# Redesigning a minibinder for a Lactiplantibacillus bacteriocin immunity protein

The target was a bacteriocin immunity protein from Lactiplantibacillus: MNKNDKAKRLMQQIDVAYNDPEVKQDAQVRADLLRYAMELDKNGNYLLIATKVNGMAMRVMRDHMHQPLQAINTLYTQTARTSEYYWGVAAASIFSGLW

The starting binder: ELERLLEEILAALDDDDDDDFDPDDEVEFSKDDFKEFKEQMKTLKEYLKNFPIFVADTGGPDNDEYFSLYKQMKRQYKFMLLIFLFLLILKKIQ

In silico complex, binder last:
């Protein structure tokens, strides 16, 4: 998959969560998702945006353990691998820059 | 050694065929990124600590989805710990 296809996939994943009936009732989560979608549309940086989305999703999951938002749990699973890749590449980039 | 830790990190990233690794990928690791990294580790740790307590108190969820989520979060936390250790050692060399 090329970077444009990955950005389109991420946008679709954000859109599904944004339009979920339970998510619609949570103004803060909805606002965060919209902001991430706008940033992704602006710069196409799917690695960074997926990492931010994964961070938001895990915080929502922590805070809603007794009242889970299923769409956010799904979004977490959809972004976790890309977030791991982002952090791994970040670490490798720091090492390469020093040596 | 630092190089061995980096090899472990890179091997973990190459473990899955559906990942489009681009050798030109570079990430500028800012002070804000390190703050987010630490906040994500803290969040994962809190979830992993509280989920078994939640299960014990309530009988847990009705489906395997929560079990899969717990495993995935545990995997991510362990990977981020490896990266954190790598970064700490790198900082001490500096």
């Amino acid at each position: 998959m090329n970077k444009n296809d990955k950005a389109k996939r991420l946008m679709q994943q954000i859109d599904v969560a944004y339009n979920d009936p339970e998510v619609k009732q949570d103004a803060q989560v909805r606002a965060d998702l919209l902001r991430y979608a706008m940033e992704l549309d602006k710069n196409g940086n799917y690695l960074l945006i997926a990492t931010k989305v994964n961070g938001m999703a895990m915080r929502v999951m922590r805070d809603h353990m007794h009242q889970p938002l299923q769409a956010i749990n799904t979004l977490y699973t959809q972004t976790a691998r890309t977030s791991e890749y982002y952090w791994g590449v970040a670490a490798a980039s720091i090492f390469s820059g020093l040596w | 050694e630092l190089e061995r830790l980096l090899e472990e990190i890179l091997a973990a990233l190459d473990d899955d065929d559906d990942d489009d690794f681009d050798p030109d990928d570079e990430v500028e690791f800012s002070k804000d990124d390190f703050k987010e990294f630490k906040e994500q580790m803290k969040t994962l740790k809190e979830y992993l600590k509280n989920f078994p307590i939640f299960v014990a108190d309530t009988g847990g969820p009705d489906n395997d989805e929560y079990f899969s989520l717990y495993k995935q979060m545990k995997r991510q936390y362990k990977f981020m710990l490896l990266i954190f250790l790598f970064l700490l050692i790198l900082k001490k060399i500096q």

All structures and binding effects here are computed predictions, untested by experiment.

## Round 1: R to F at position 75, Q to V at 76, L to E at 90

With these binder substitutions, the predicted verdict for binding was impairment. In helix 3, R75 had formed a salt bridge with target E84, and Q76 had hydrogen-bonded to target N54 and Y76. F and V could do neither, while E90 put a charge against the target's greasy I94 and L98. The starting design remained the running best.

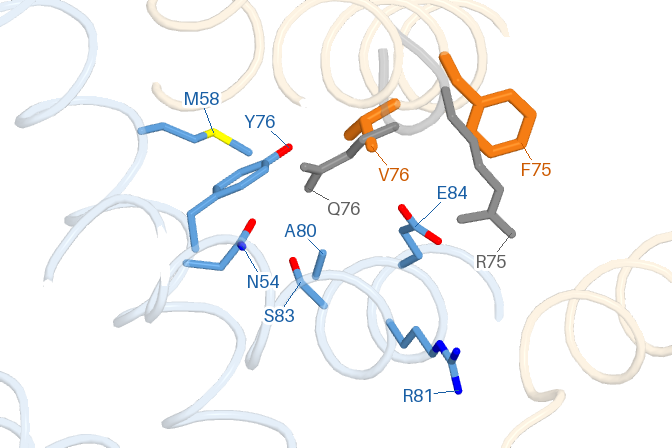
Binder Q to V at 76 and R to F at 75 near target N54, Y76 and E84, with old side chains gray, new ones orange and target residues blue. The close-ups each come from a single predicted structure, whose polar contacts are dashed; the text counts only contacts that most of the models share.

## Round 2: F to V at position 21, V to L at 27

Carrying this pair, the binder was predicted to bind about as before. In the loop after helix 1, V21 lost contact with target Y85, and L27 only grazed target A90 and S93. The contacts did not explain why this cost so little. Neither substitution was kept.

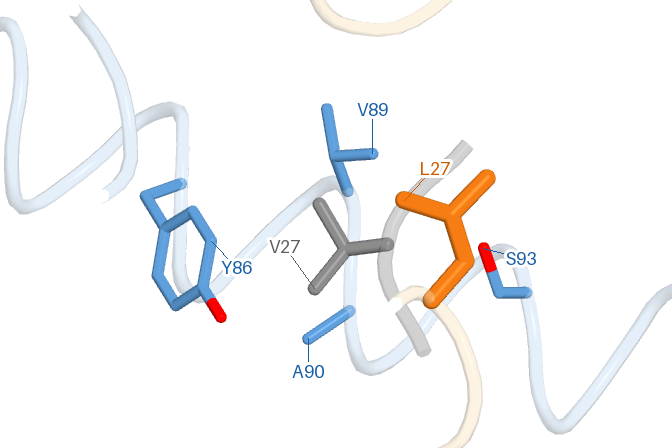
Binder V to L at 27, beside target Y86, V89, A90 and S93.

## Round 3: D to N at position 16, V to I at 27, L to D at 69, L to A at 90

Predicted binding after these substitutions: tentatively unchanged. N16 gave up a salt bridge to target R81, while I27 preserved valine's contacts. In helix 3, D69 gained hydrogen bonds to target N73 and T77, but the small A90 lost target F95. The running best stood.

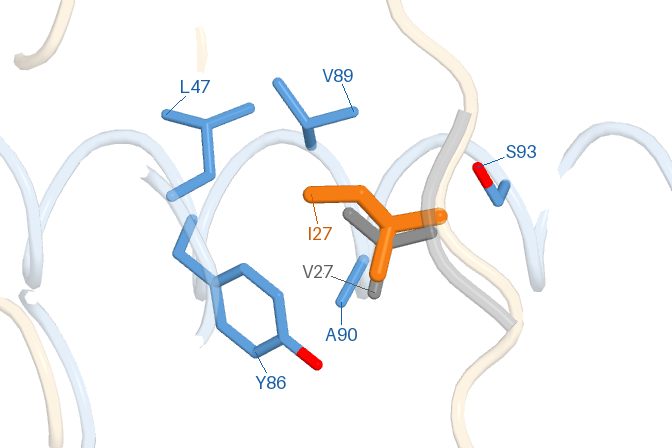
Binder V to I at 27, beside target Y86, V89, A90 and S93.

## Round 4: E to R at position 46, Y to G at 47, F to H at 54

The modeled verdict on these helix 2 substitutions was weaker binding, and they were dropped. R46 replaced a salt bridge to target R62 with a pairing of like charges. G47 and H54 largely uncovered target M61, M65 and H66, where aromatic rings had rested, plausibly costing hydrophobic burial.

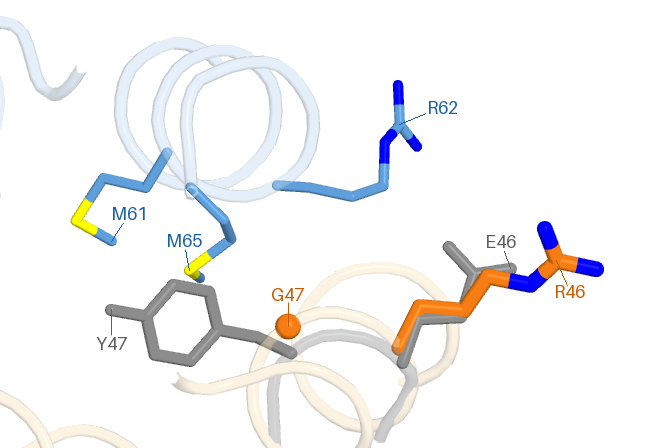
Binder Y to G at 47 and E to R at 46, near target M61, R62 and M65.

## Round 5: I to H at position 9, Y to W at 47, L to F at 69

This binder was expected to bind less readily and was set aside. W47 added contact with target R62, and F69 kept leucine's partners. However, H9 lost a faint contact with target G88, and binder L2 and L6 left target F95, suggesting that helix 1 had shifted.

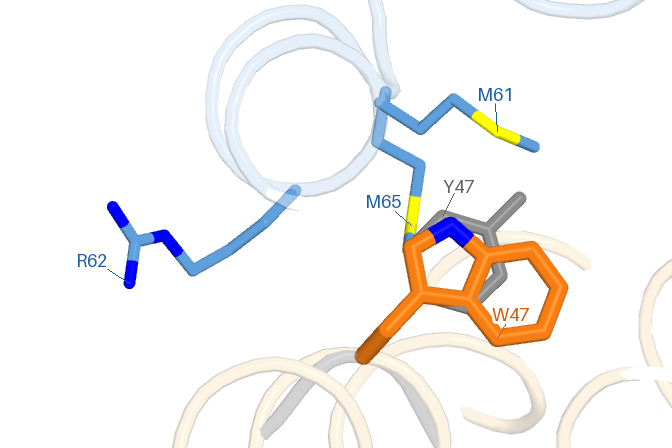
Binder Y to W at 47, beside target M61, R62 and M65.

## Round 6: E to Q at position 26, E to V at 65, L to F at 90

Computed binding after these substitutions: about the same, tentatively. Binder positions 26 and 65 had only brushed the target, so there was little to lose. F90 stayed on hydrophobic ground, trading target F95 for I94 while retaining L98. None was carried forward.

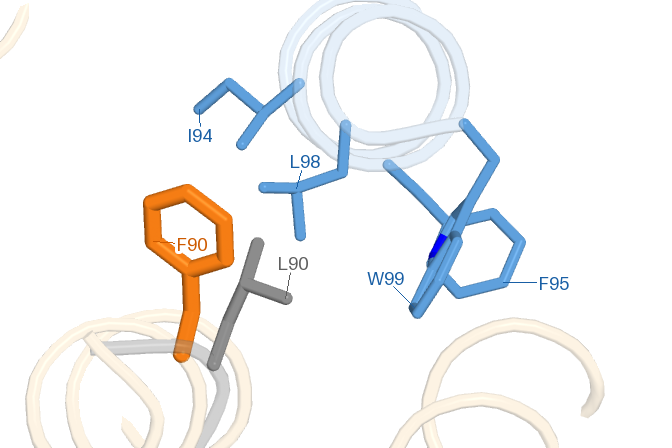
Binder L to F at 90, near target I94, F95 and L98.

## Round 7: F to L at position 29, T to S at 43, L to F at 44, M to E at 73

Here the predicted verdict was impairment, leaving the running best in place. The smaller L29 lost target A90. S43 kept its hydrogen bond to target R62 but no longer nestled against M58 and R59. F44 reached target Y76, while E73 brought a charge beside target M58, probably an uncomfortable neighbor.

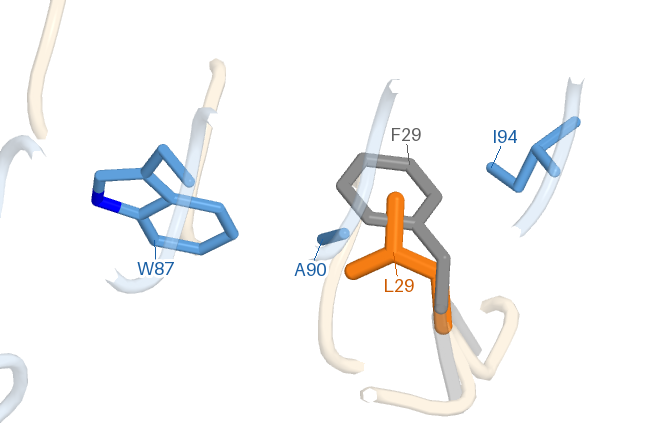
Binder F to L at 29, near target W87, A90 and I94.

## Round 8: I to A at position 9, E to H at 26, V to K at 27, L to W at 44

So altered, the binder was predicted to bind far less readily and was discarded. Binder V27 had lain against target Y86, V89 and A90, with a backbone hydrogen bond to S93. The charged K27 retained only A90. A9 and H26 lost faint contacts, and helix 1 slipped off target A92 and F95. W44's new hydrogen bond to target Y76 apparently could not compensate.

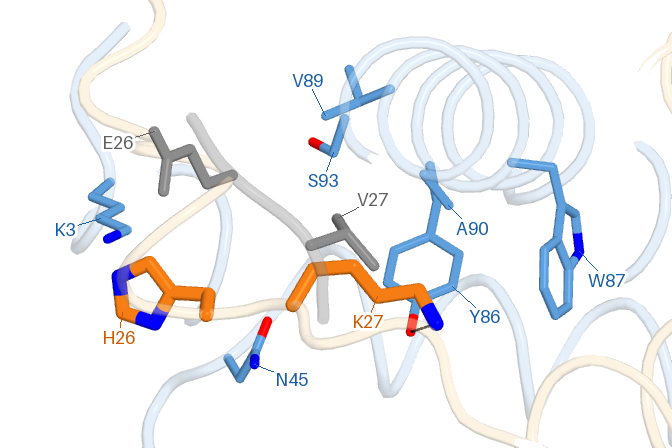
Binder V to K at 27 and E to H at 26, near target Y86, V89 and S93.

## Round 9: Q to F at position 40, R to N at 75, F to W at 86

Predicted binding after this trio: sharply reduced, so it was dropped. From helix 2, Q40 had hydrogen-bonded to the target's T51 backbone and W87, bonds a phenyl ring cannot supply. N75 lost the salt bridge to target E84, and W86 lost target A91.

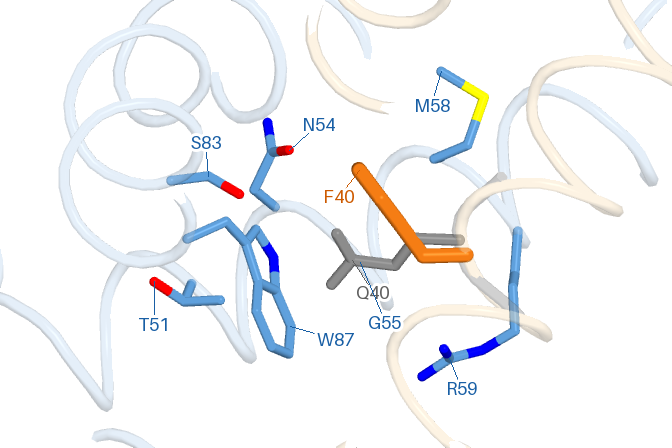
Binder Q to F at 40, among target T51, G55, M58 and W87.

## Round 10: D to N at position 16, V to I at 27

With this pair, the predicted verdict was improvement, and it became the running best. N16 exchanged its salt bridge with target R81 for a hydrogen bond to that residue's backbone. I27, branched like valine, kept the same partners. Both had appeared in round 3, suggesting that the changes at 69 and 90 had together masked their benefit.

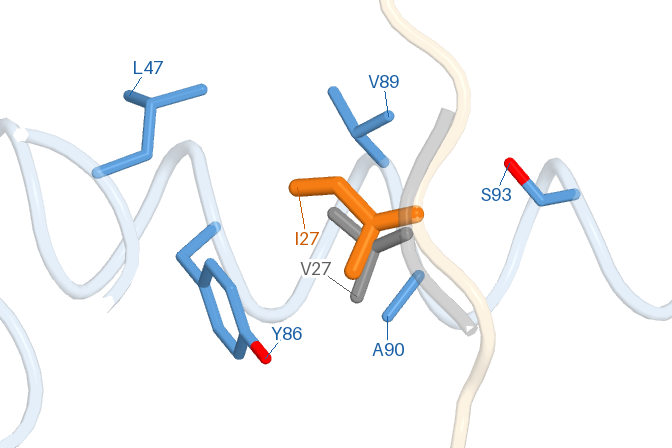
Binder V to I at 27, beside target L47, Y86, V89 and A90.

## Round 11: L to I at position 13, D to P at 17, F to Y at 21, Y to M at 66

The binder was now expected to bind more readily, and these substitutions joined the running best. P17 settled against target R81, and Y21 reached target V89 as well as Y85. I13 and M66 kept their predecessors' contacts. Proline may have stiffened the loop, though no substitution could be credited alone.

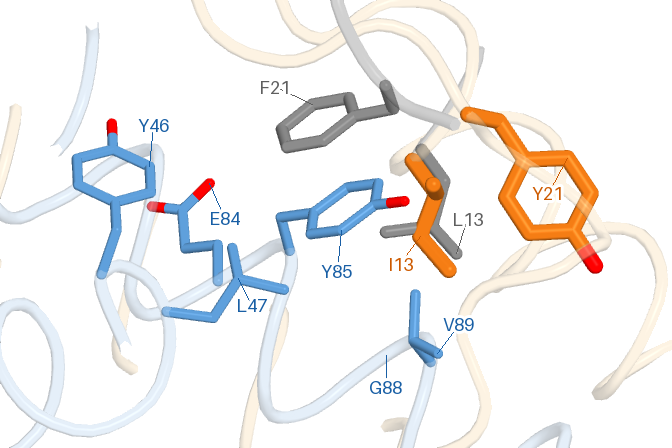
Binder L to I at 13 and F to Y at 21, near target Y85, G88 and V89.

## Round 12: D to Q at position 25, Q to N at 40

Modeled binding after these substitutions: tentatively reduced. In the loop, Q25 gave up a salt bridge to target K3 and a hydrogen bond to Y85, turning to N45 and L47. N40 bonded to target R59 instead of T51 and W87, perhaps being too short to reach them. Neither was kept.

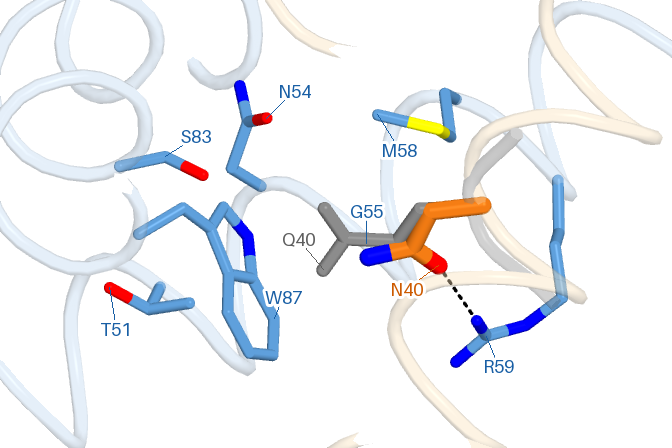
Binder Q to N at 40, near target T51, R59 and W87.

## Round 13: E to N at position 39, Q to A at 76

The predicted verdict for this pair was no change, and the running best stood. A76 lost the hydrogen bonds to target N54 and Y76, while N39 gained one to target R59. Either the effects canceled or neither mattered much.

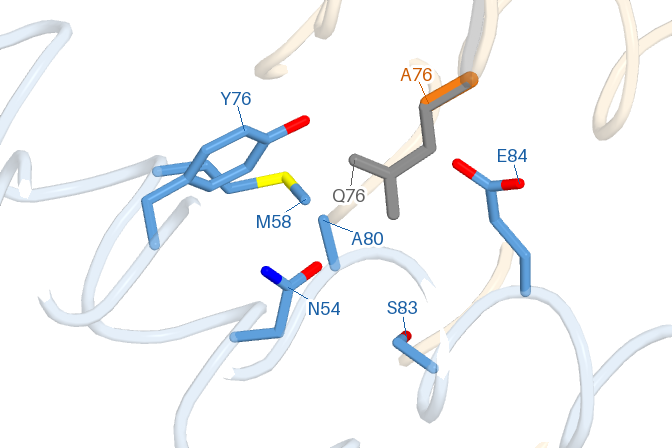
Binder Q to A at 76, near target N54, Y76 and E84.

## Round 14: D to L at position 33, F to L at 37, Q to Y at 40, R to W at 75

This binder was predicted to bind far less readily and went no further. L33 could not hydrogen-bond to target Y86, and Y40 abandoned target T51 and W87 for N54. L37 still touched target W87, and W75 leaned on target E84. Lost polar contacts offered a plausible explanation.

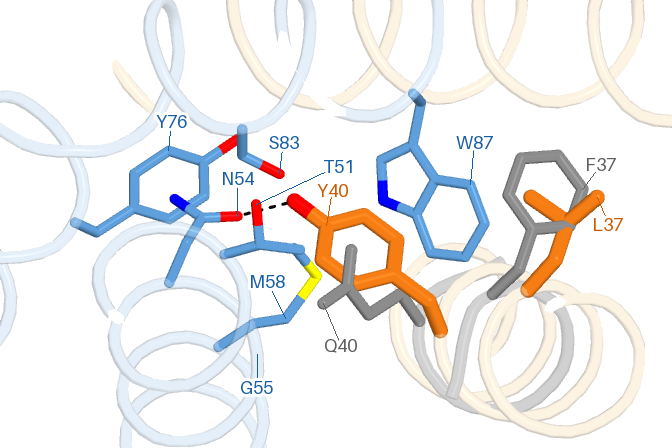
Binder Q to Y at 40 and F to L at 37, near target T51, N54 and W87.

## Round 15: D to K at position 18, I to L at 27, E to A at 39, Y to M at 47

Expected binding after these substitutions: greatly reduced, so none was kept. L27 and M47 retained their partners, and A39 lost little. K18 left target R81, possibly through charge repulsion, and neighboring binder N16 and D19 lost bonds to target R81, K6 and T82. The loop may have been dislodged.

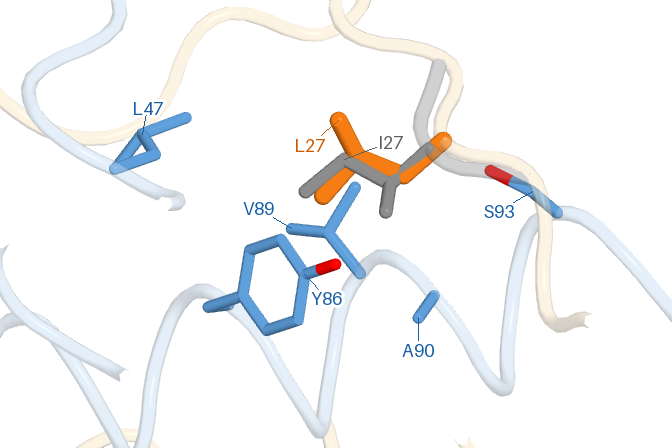
Binder I to L at 27, beside target Y86, V89, A90 and S93.

## Round 16: L to F at position 69, M to I at 73, I to D at 83

For these helix 3 substitutions, the computed verdict was impaired binding, and they were discarded. F69 lost target Y76, and I73 lost target M58 and M61. D83 left target W87 and placed a charge beside A91, probably a poor fit for this nonpolar surface.

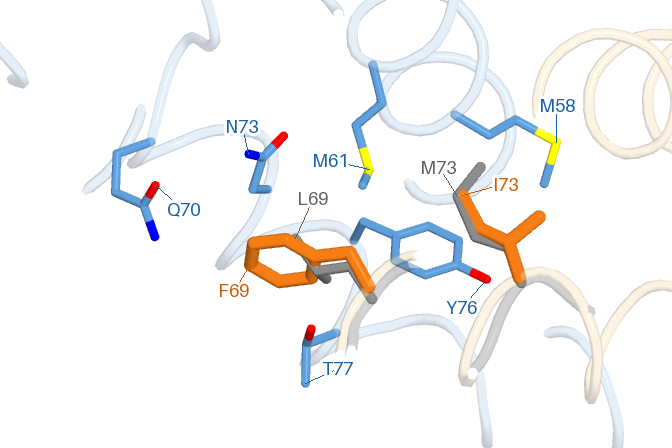
Binder L to F at 69 and M to I at 73, near target M58, M61 and Y76.

## Round 17: L to A at position 69, F to E at 86

With this pair, the binder was predicted to bind less readily, so the running best stayed. The short A69 no longer reached target M61 or N73. E86 lost target A91 and set a carboxylate against F95, where an aromatic ring had likely been better suited.

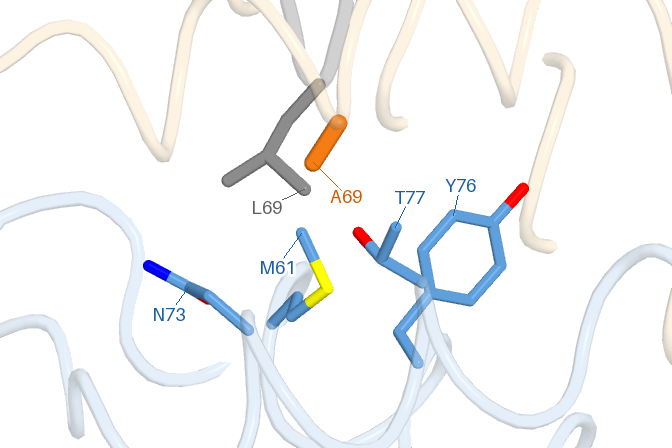
Binder L to A at 69, near target M61, N73 and Y76.

## Round 18: D to E at position 19, E to M at 36, M to V at 73

Predicted binding after these substitutions: tentatively improved, and they were kept. The longer E19 preserved the loop's bonds to target K6 and T82 and added a hydrogen bond to Y46. M36 traded a salt bridge with target R59 for contact with K52, staying against W87. V73 lost target M58 and M61, as I73 had, so that loss was evidently tolerable here.

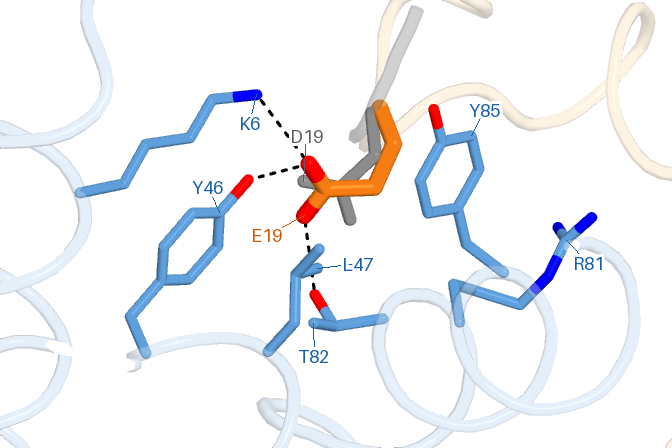
Binder D to E at 19, near target K6, Y46, T82 and Y85.

## The final design

The best design combined rounds 10, 11 and 18. It was predicted to bind far better than the start, with a confidently modeled interface.

Its sequence: ELERLLEEILAAIDDNPDEDYDPDDEIEFSKDDFKMFKEQMKTLKEYLKNFPIFVADTGGPDNDEMFSLYKQVKRQYKFMLLIFLFLLILKKIQ

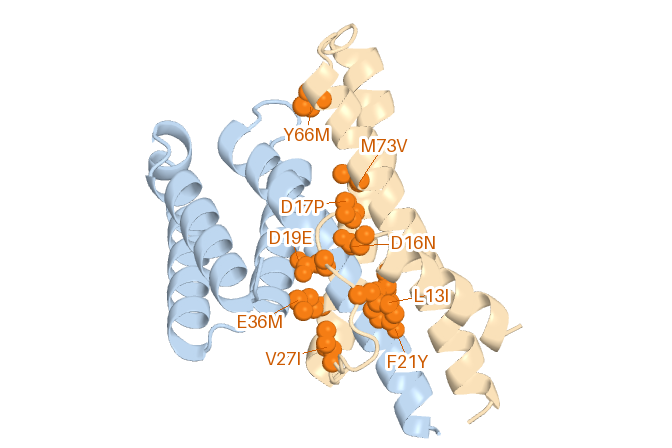
The final complex, with the target pale blue, the binder pale orange and changed side chains as orange spheres.

## What this target wants

Because substitutions came in groups, individual preferences remain inferences. The predictions favored hydrophobic cover for the target's Y85 to L98 stretch, supplied by binder L2, L6, I13, F29, F37, I83 and F86, with V or I at 27. Binder Y47, F54 and L69 covered the target's M61 to H66 region.

The modeled interface also favored well-placed polar groups: binder Q40 between target T51 and W87, D33 at target Y86, E46 at target R62 and R75 near target E84. Every design replacing Q40 or Y47 fared worse. Each gain included loop changes, leaving binder N16, P17 and E19 around target R81, T82 and K6. Binder positions 76 and 90 were more forgiving.

The predictions argued against charges on greasy surfaces (binder 27, 73, 83 and 86), positive residues facing target arginines (binder 18 and 46), and aromatic rings at binder 40 and 44.